Nanobody variants against a bacterial sulfotransferase family protein

The target is a sulfotransferase family protein from bacteria.

Target sequence: MRVFVLNTGRCGSVTFANACGELTDFAVGHESRAHLAGDDRLDFPERHIEVDNRLSWFLGELDERYGDEPLYVHLRRDPEQVARSFARRWDSGDPAGVITAFAGALVKRRTPWPQEQRLEVCRYYVRTVTANIETFLADKPRQMTVWLDEADEWFPLFWERLGGKGDFDAALKHFEVRHNAS

Starting nanobody (VHH), with both chains numbered sequentially: QVQLVETGGGLVQPGGSLRLSCTASGFQFSYFAMNWVRQAPGKGLEWLSGIEGDSGTASYADSVKGRFTISRDNAKNTLYLQMNSLQPDDTAVYFCARSYVDNPSSDLSQLAYWGQGTQVTVSS

Every structure and binding verdict here comes from prediction, not measurement.

1. Y31F, in the binder's CDR1, leaves computed binding about level with the starting design, which remains the reference, meaning the best design so far. Phenylalanine lies against target D25, F26 and A27 just as tyrosine does, so the hydroxyl appears dispensable. Elsewhere, binder D54 gains a salt bridge to target R33, while binder F27 loses touch with target T24.

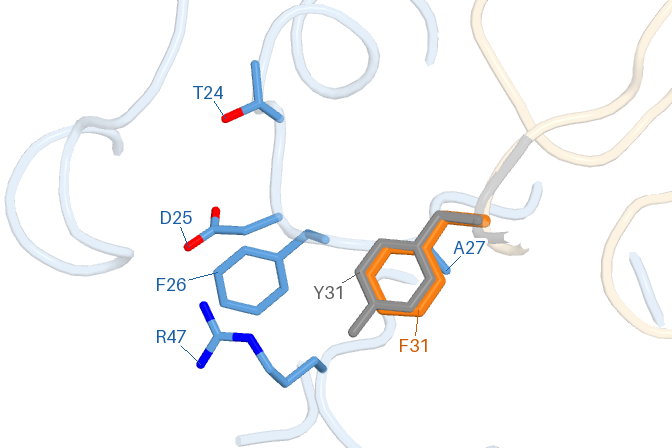
Y31F beside target T24, D25, F26, A27 and R47, with the old side chain gray, the new one orange and target residues blue. Each close-up shows one of several predicted models, with close polar atoms joined by dashes; the text goes by what most predictions agree on, which may be fewer bonds.

2. With D102N in CDR3, computed binding goes up, and this candidate becomes the reference. Both residues make the same main-chain hydrogen bond with target V28, and the neighbouring binder N103 now meets target S32. Asparagine is close to aspartate in shape but neutral, so the gain may come from no longer holding a negative charge against the target.

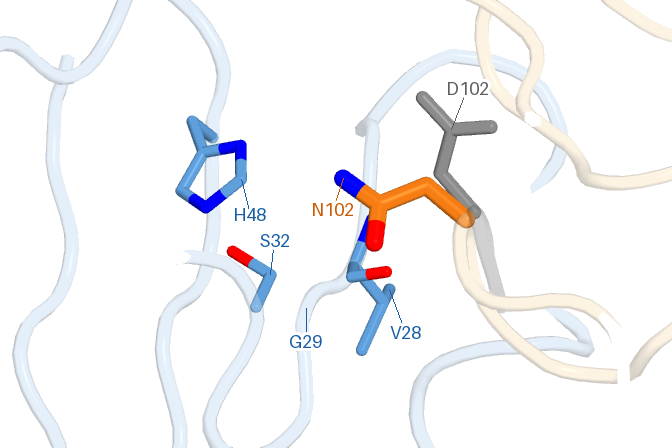
D102N with target V28, G29, S32 and H48.

3. F32W in CDR1 gives a far poorer predicted binder. In the reference, the phenylalanine rests on target G21, where the lack of a side chain lets a ring come close to the helix backbone. With tryptophan, the nanobody has no reliable placement on the target, so there are no new contacts to read. The larger ring system probably does not fit this close approach.

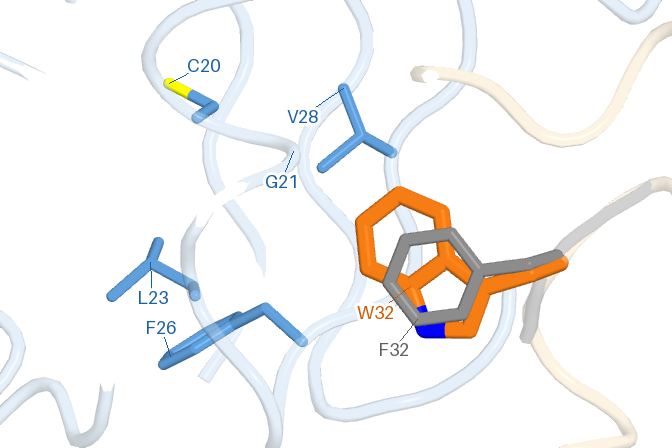
F32W, overlaid on the reference pose, with target C20, G21, L23, F26 and V28.

4. Computed binding drops sharply with V101F in CDR3. The valine sits against target A17, on a helix, and V28, on a strand, whereas the phenylalanine candidate yields no trustworthy complex. The likely reading is that the space between helix and strand takes a compact hydrophobic group and has too little room for a phenyl ring.

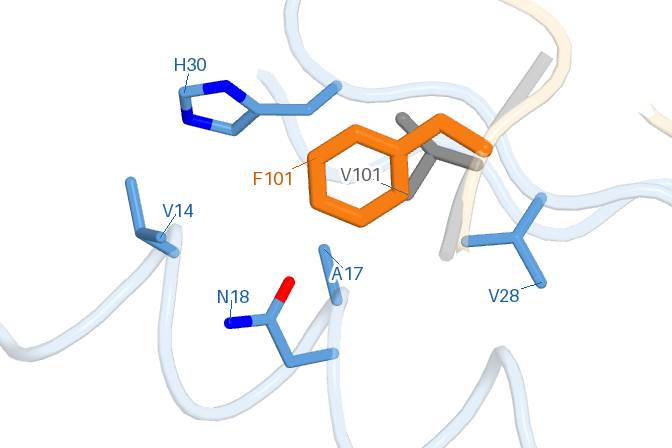
V101F with target V14, A17, N18, V28 and H30.

5. Y100R, also in CDR3, makes a much poorer predicted binder. Arginine still reaches the tyrosine's partners, target N18 and H174, but binder Q28 loses its main-chain hydrogen bond to target T24, and binder N103 leaves target S32. A flexible, charged side chain may seat the nanobody less well than a flat ring, with effects reaching as far as CDR1.

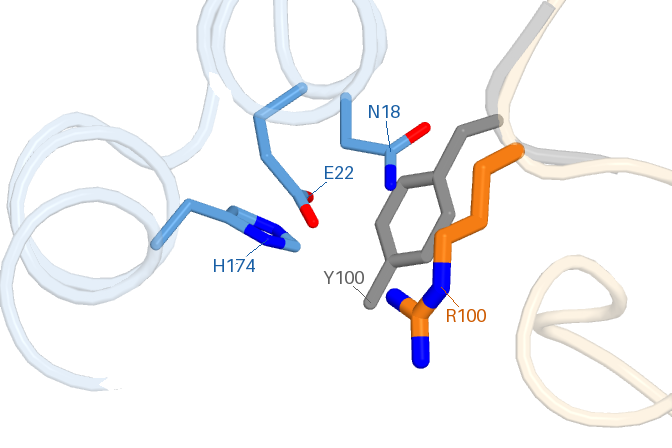
Y100R with target N18, E22 and H174.

6. Y100E sends computed binding steeply down. The tyrosine's contacts with target N18 and H174 give way to a model too uncertain to interpret. Glutamate lacks the broad ring surface and could also be repelled by nearby target E22, although the poor showing of both charges points more to the missing ring.

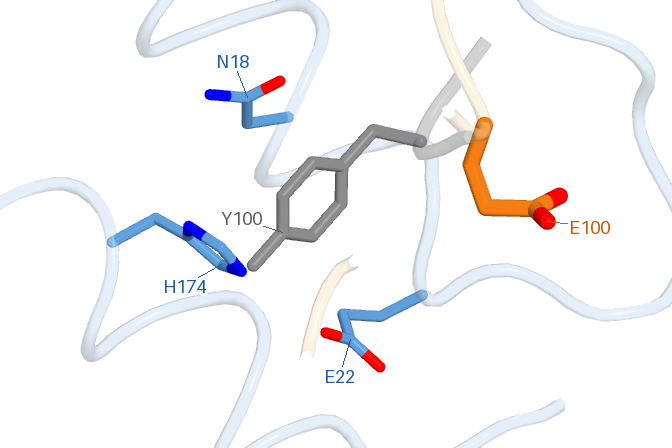
Y100E with target N18, E22 and H174.

7. The CDR2 replacement A58T produces a better predicted binder and joins D102N in the reference. Neither alanine nor threonine makes lasting contact with the target, and the only change at the interface is that binder N103 no longer lies against target S32. The contacts do not explain this gain.

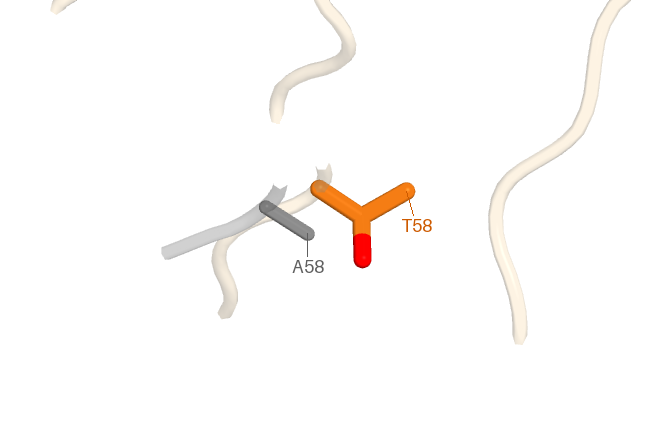
A58T, with no target residue near enough to be drawn.

8. With Y100L, computed binding falls far below that of the reference. Tyrosine covers target N18 and H174, while the leucine candidate cannot be placed with any certainty. Leucine is uncharged and hydrophobic, so those properties alone seem insufficient here. The reach and flat face of tyrosine, or perhaps its hydroxyl, probably matter.

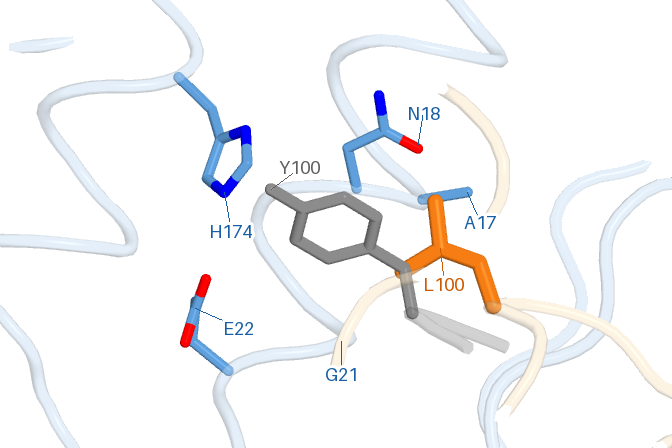
Y100L with target A17, N18, G21, E22 and H174.

9. N102V makes no real difference to computed binding, and the reference keeps its asparagine. Valine preserves the main-chain hydrogen bond with target V28 and adds close contact with A27 and V28. Nearby, binder Y100 picks up target G21 while binder V101 loses target A17. That two such different neutral residues do equally well supports the idea that the earlier gain at this position comes from removing aspartate's charge.

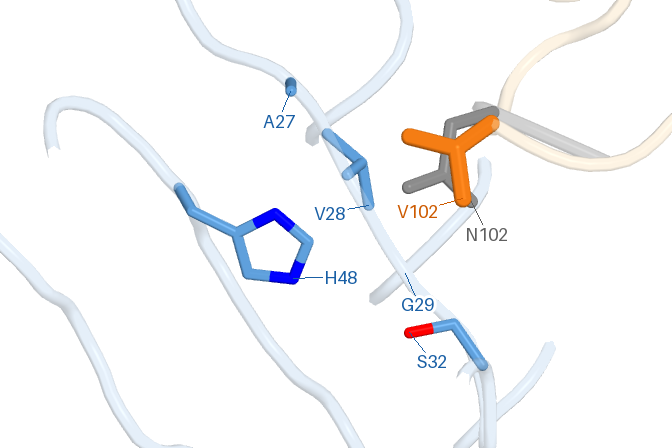
N102V with target A27, V28, G29, S32 and H48.

10. The Y31N candidate is a far poorer predicted binder. Asparagine keeps the contacts with target F26 and A27 but not D25, and target T24 loses both its contact with binder F27 and its main-chain hydrogen bond with binder Q28. Binder N103 gains a hydrogen bond to the backbone of target H30 and a contact with S32, which do not make up the loss. A small polar side chain seems unable to hold CDR1 against this target loop.

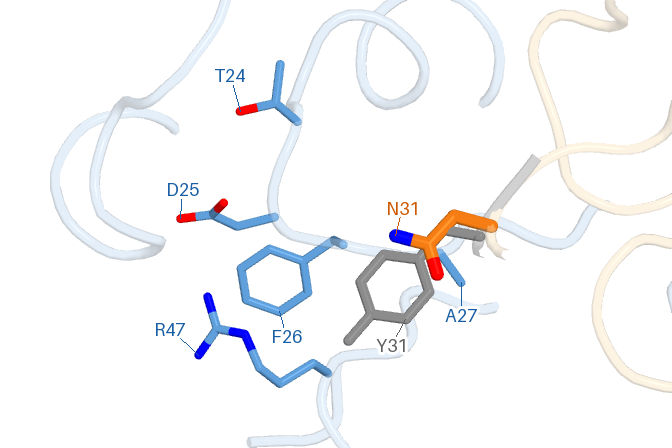
Y31N with target T24, D25, F26, A27 and R47.

11. Y100R, now on the reference that includes A58T, again lowers computed binding. Arginine retains target N18 and H174, yet binder F27 and Q28 lose their hold on target T24, and binder R98 loses its hydrogen bond to the backbone of target G21. Binder N103 gains one to the backbone of target H30. As before, keeping the same local partners does not ensure that the rest of the interface holds.

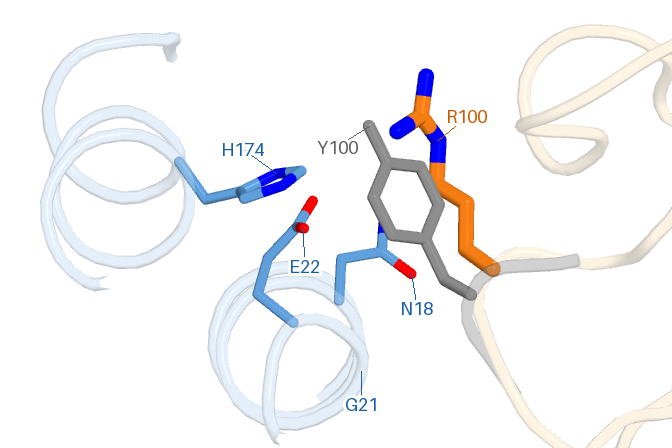
Y100R with target N18, G21, E22 and H174.

12. Computed binding rises with N103T in CDR3, and the replacement is carried forward with D102N and A58T. The asparagine only grazes target H30 and S32, and the threonine has no persistent partner on the target. Its branched side chain might favor a suitable loop conformation, but the contacts themselves offer no explanation.

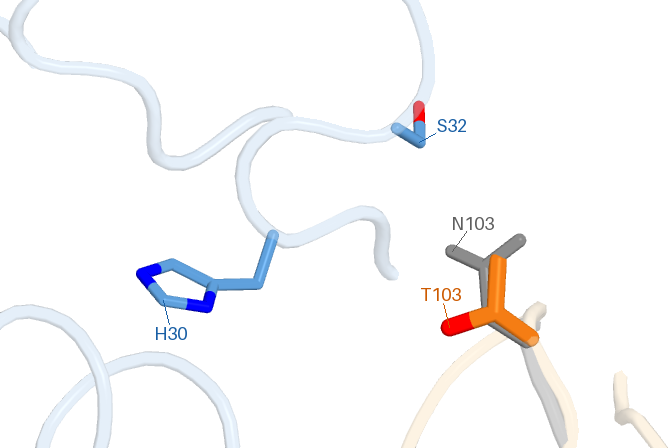
N103T with target H30 and S32.

13. Y31F, on this updated reference, leaves computed binding essentially unchanged, so tyrosine stays. Phenylalanine keeps the contacts with target D25, F26 and A27 and adds one with R47, to no evident benefit. In a second background, then, the ring seems to do the job without the hydroxyl.

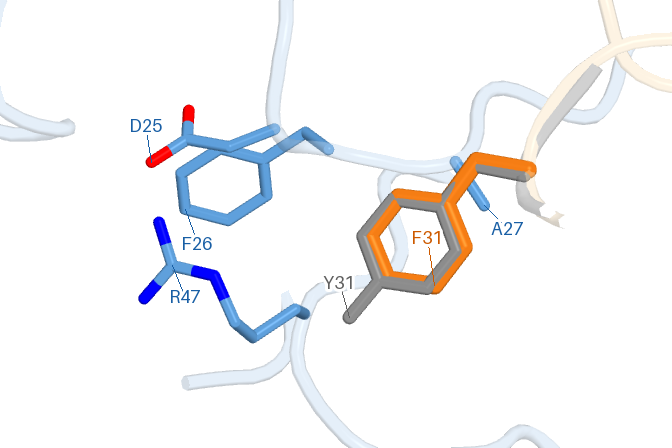
Y31F with target D25, F26, A27 and R47.

14. Y31M yields a poorer predicted binder. Methionine touches the tyrosine's partners, target D25, F26 and A27, plus R47, the same set that phenylalanine reaches. The difference presumably lies in the quality of the contact, with a rigid aromatic face fitting this surface better than a flexible chain.

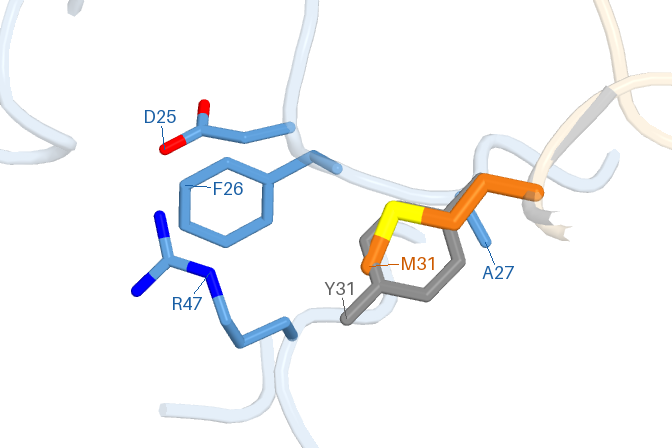
Y31M with target D25, F26, A27 and R47.

15. R98A, at the base of CDR3, takes computed binding a long way down, and the reference stands. Arginine donates a hydrogen bond to the backbone of target G21, which alanine's methyl group cannot do, and the candidate has no dependable binding orientation. Losing the positive charge near target E22, or support for the shape of CDR3, may also contribute.

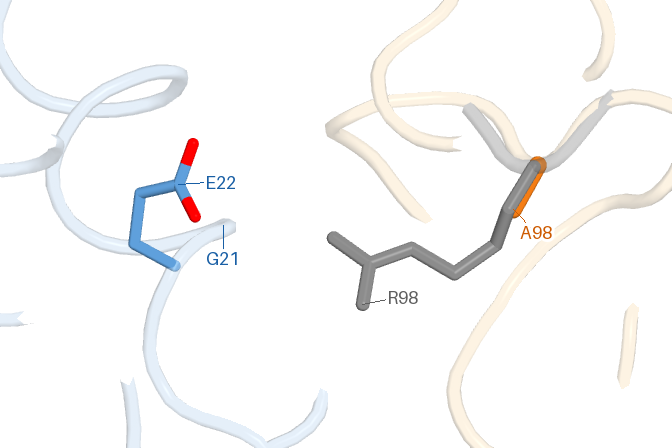
R98A, overlaid on the reference pose, with target G21 and E22.

The top-ranked design is A58T+D102N+N103T, a far better predicted binder than the start, with a confidently modelled interface.

Final sequence: QVQLVETGGGLVQPGGSLRLSCTASGFQFSYFAMNWVRQAPGKGLEWLSGIEGDSGTTSYADSVKGRFTISRDNAKNTLYLQMNSLQPDDTAVYFCARSYVNTPSSDLSQLAYWGQGTQVTVSS

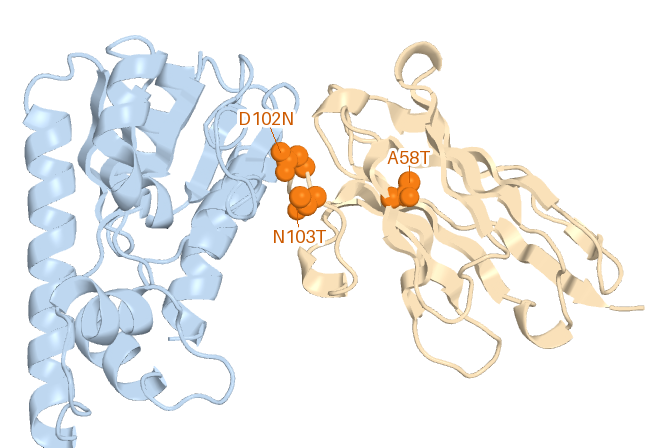
The whole final complex, with the target pale blue, the binder pale orange and the side chains of A58T+D102N+N103T as orange spheres.

On this target, the predictions favor a binder that spans the helix from A17 to E22, the following loop and the strand at A27 and V28. In CDR1, they favor an aromatic ring at binder position 31, where tyrosine and phenylalanine do equally well and methionine and especially asparagine fall short. Position 32 prefers phenylalanine to tryptophan over target G21. Binder F27 and Q28 meet target T24, and the Q28 hydrogen bond is missing in several poorer candidates.

In CDR3, the predictions favor arginine at 98 to reach the backbone of target G21, tyrosine at 100 against target N18 and H174, and a compact valine at 101 between target A17 and V28. Position 102 does best with a neutral residue, asparagine or valine, whose backbone pairs with target V28. Binder Q110 and Y113 hydrogen-bond to target N18 and E22 respectively, though no replacement tests them. Threonine is favored at binder positions 58 and 103 without any steady target contact. The changes to avoid, judging by computed binding, are extra bulk at 32 or 101, loss of the ring at 31 or 100, truncation of R98 and aspartate at 102.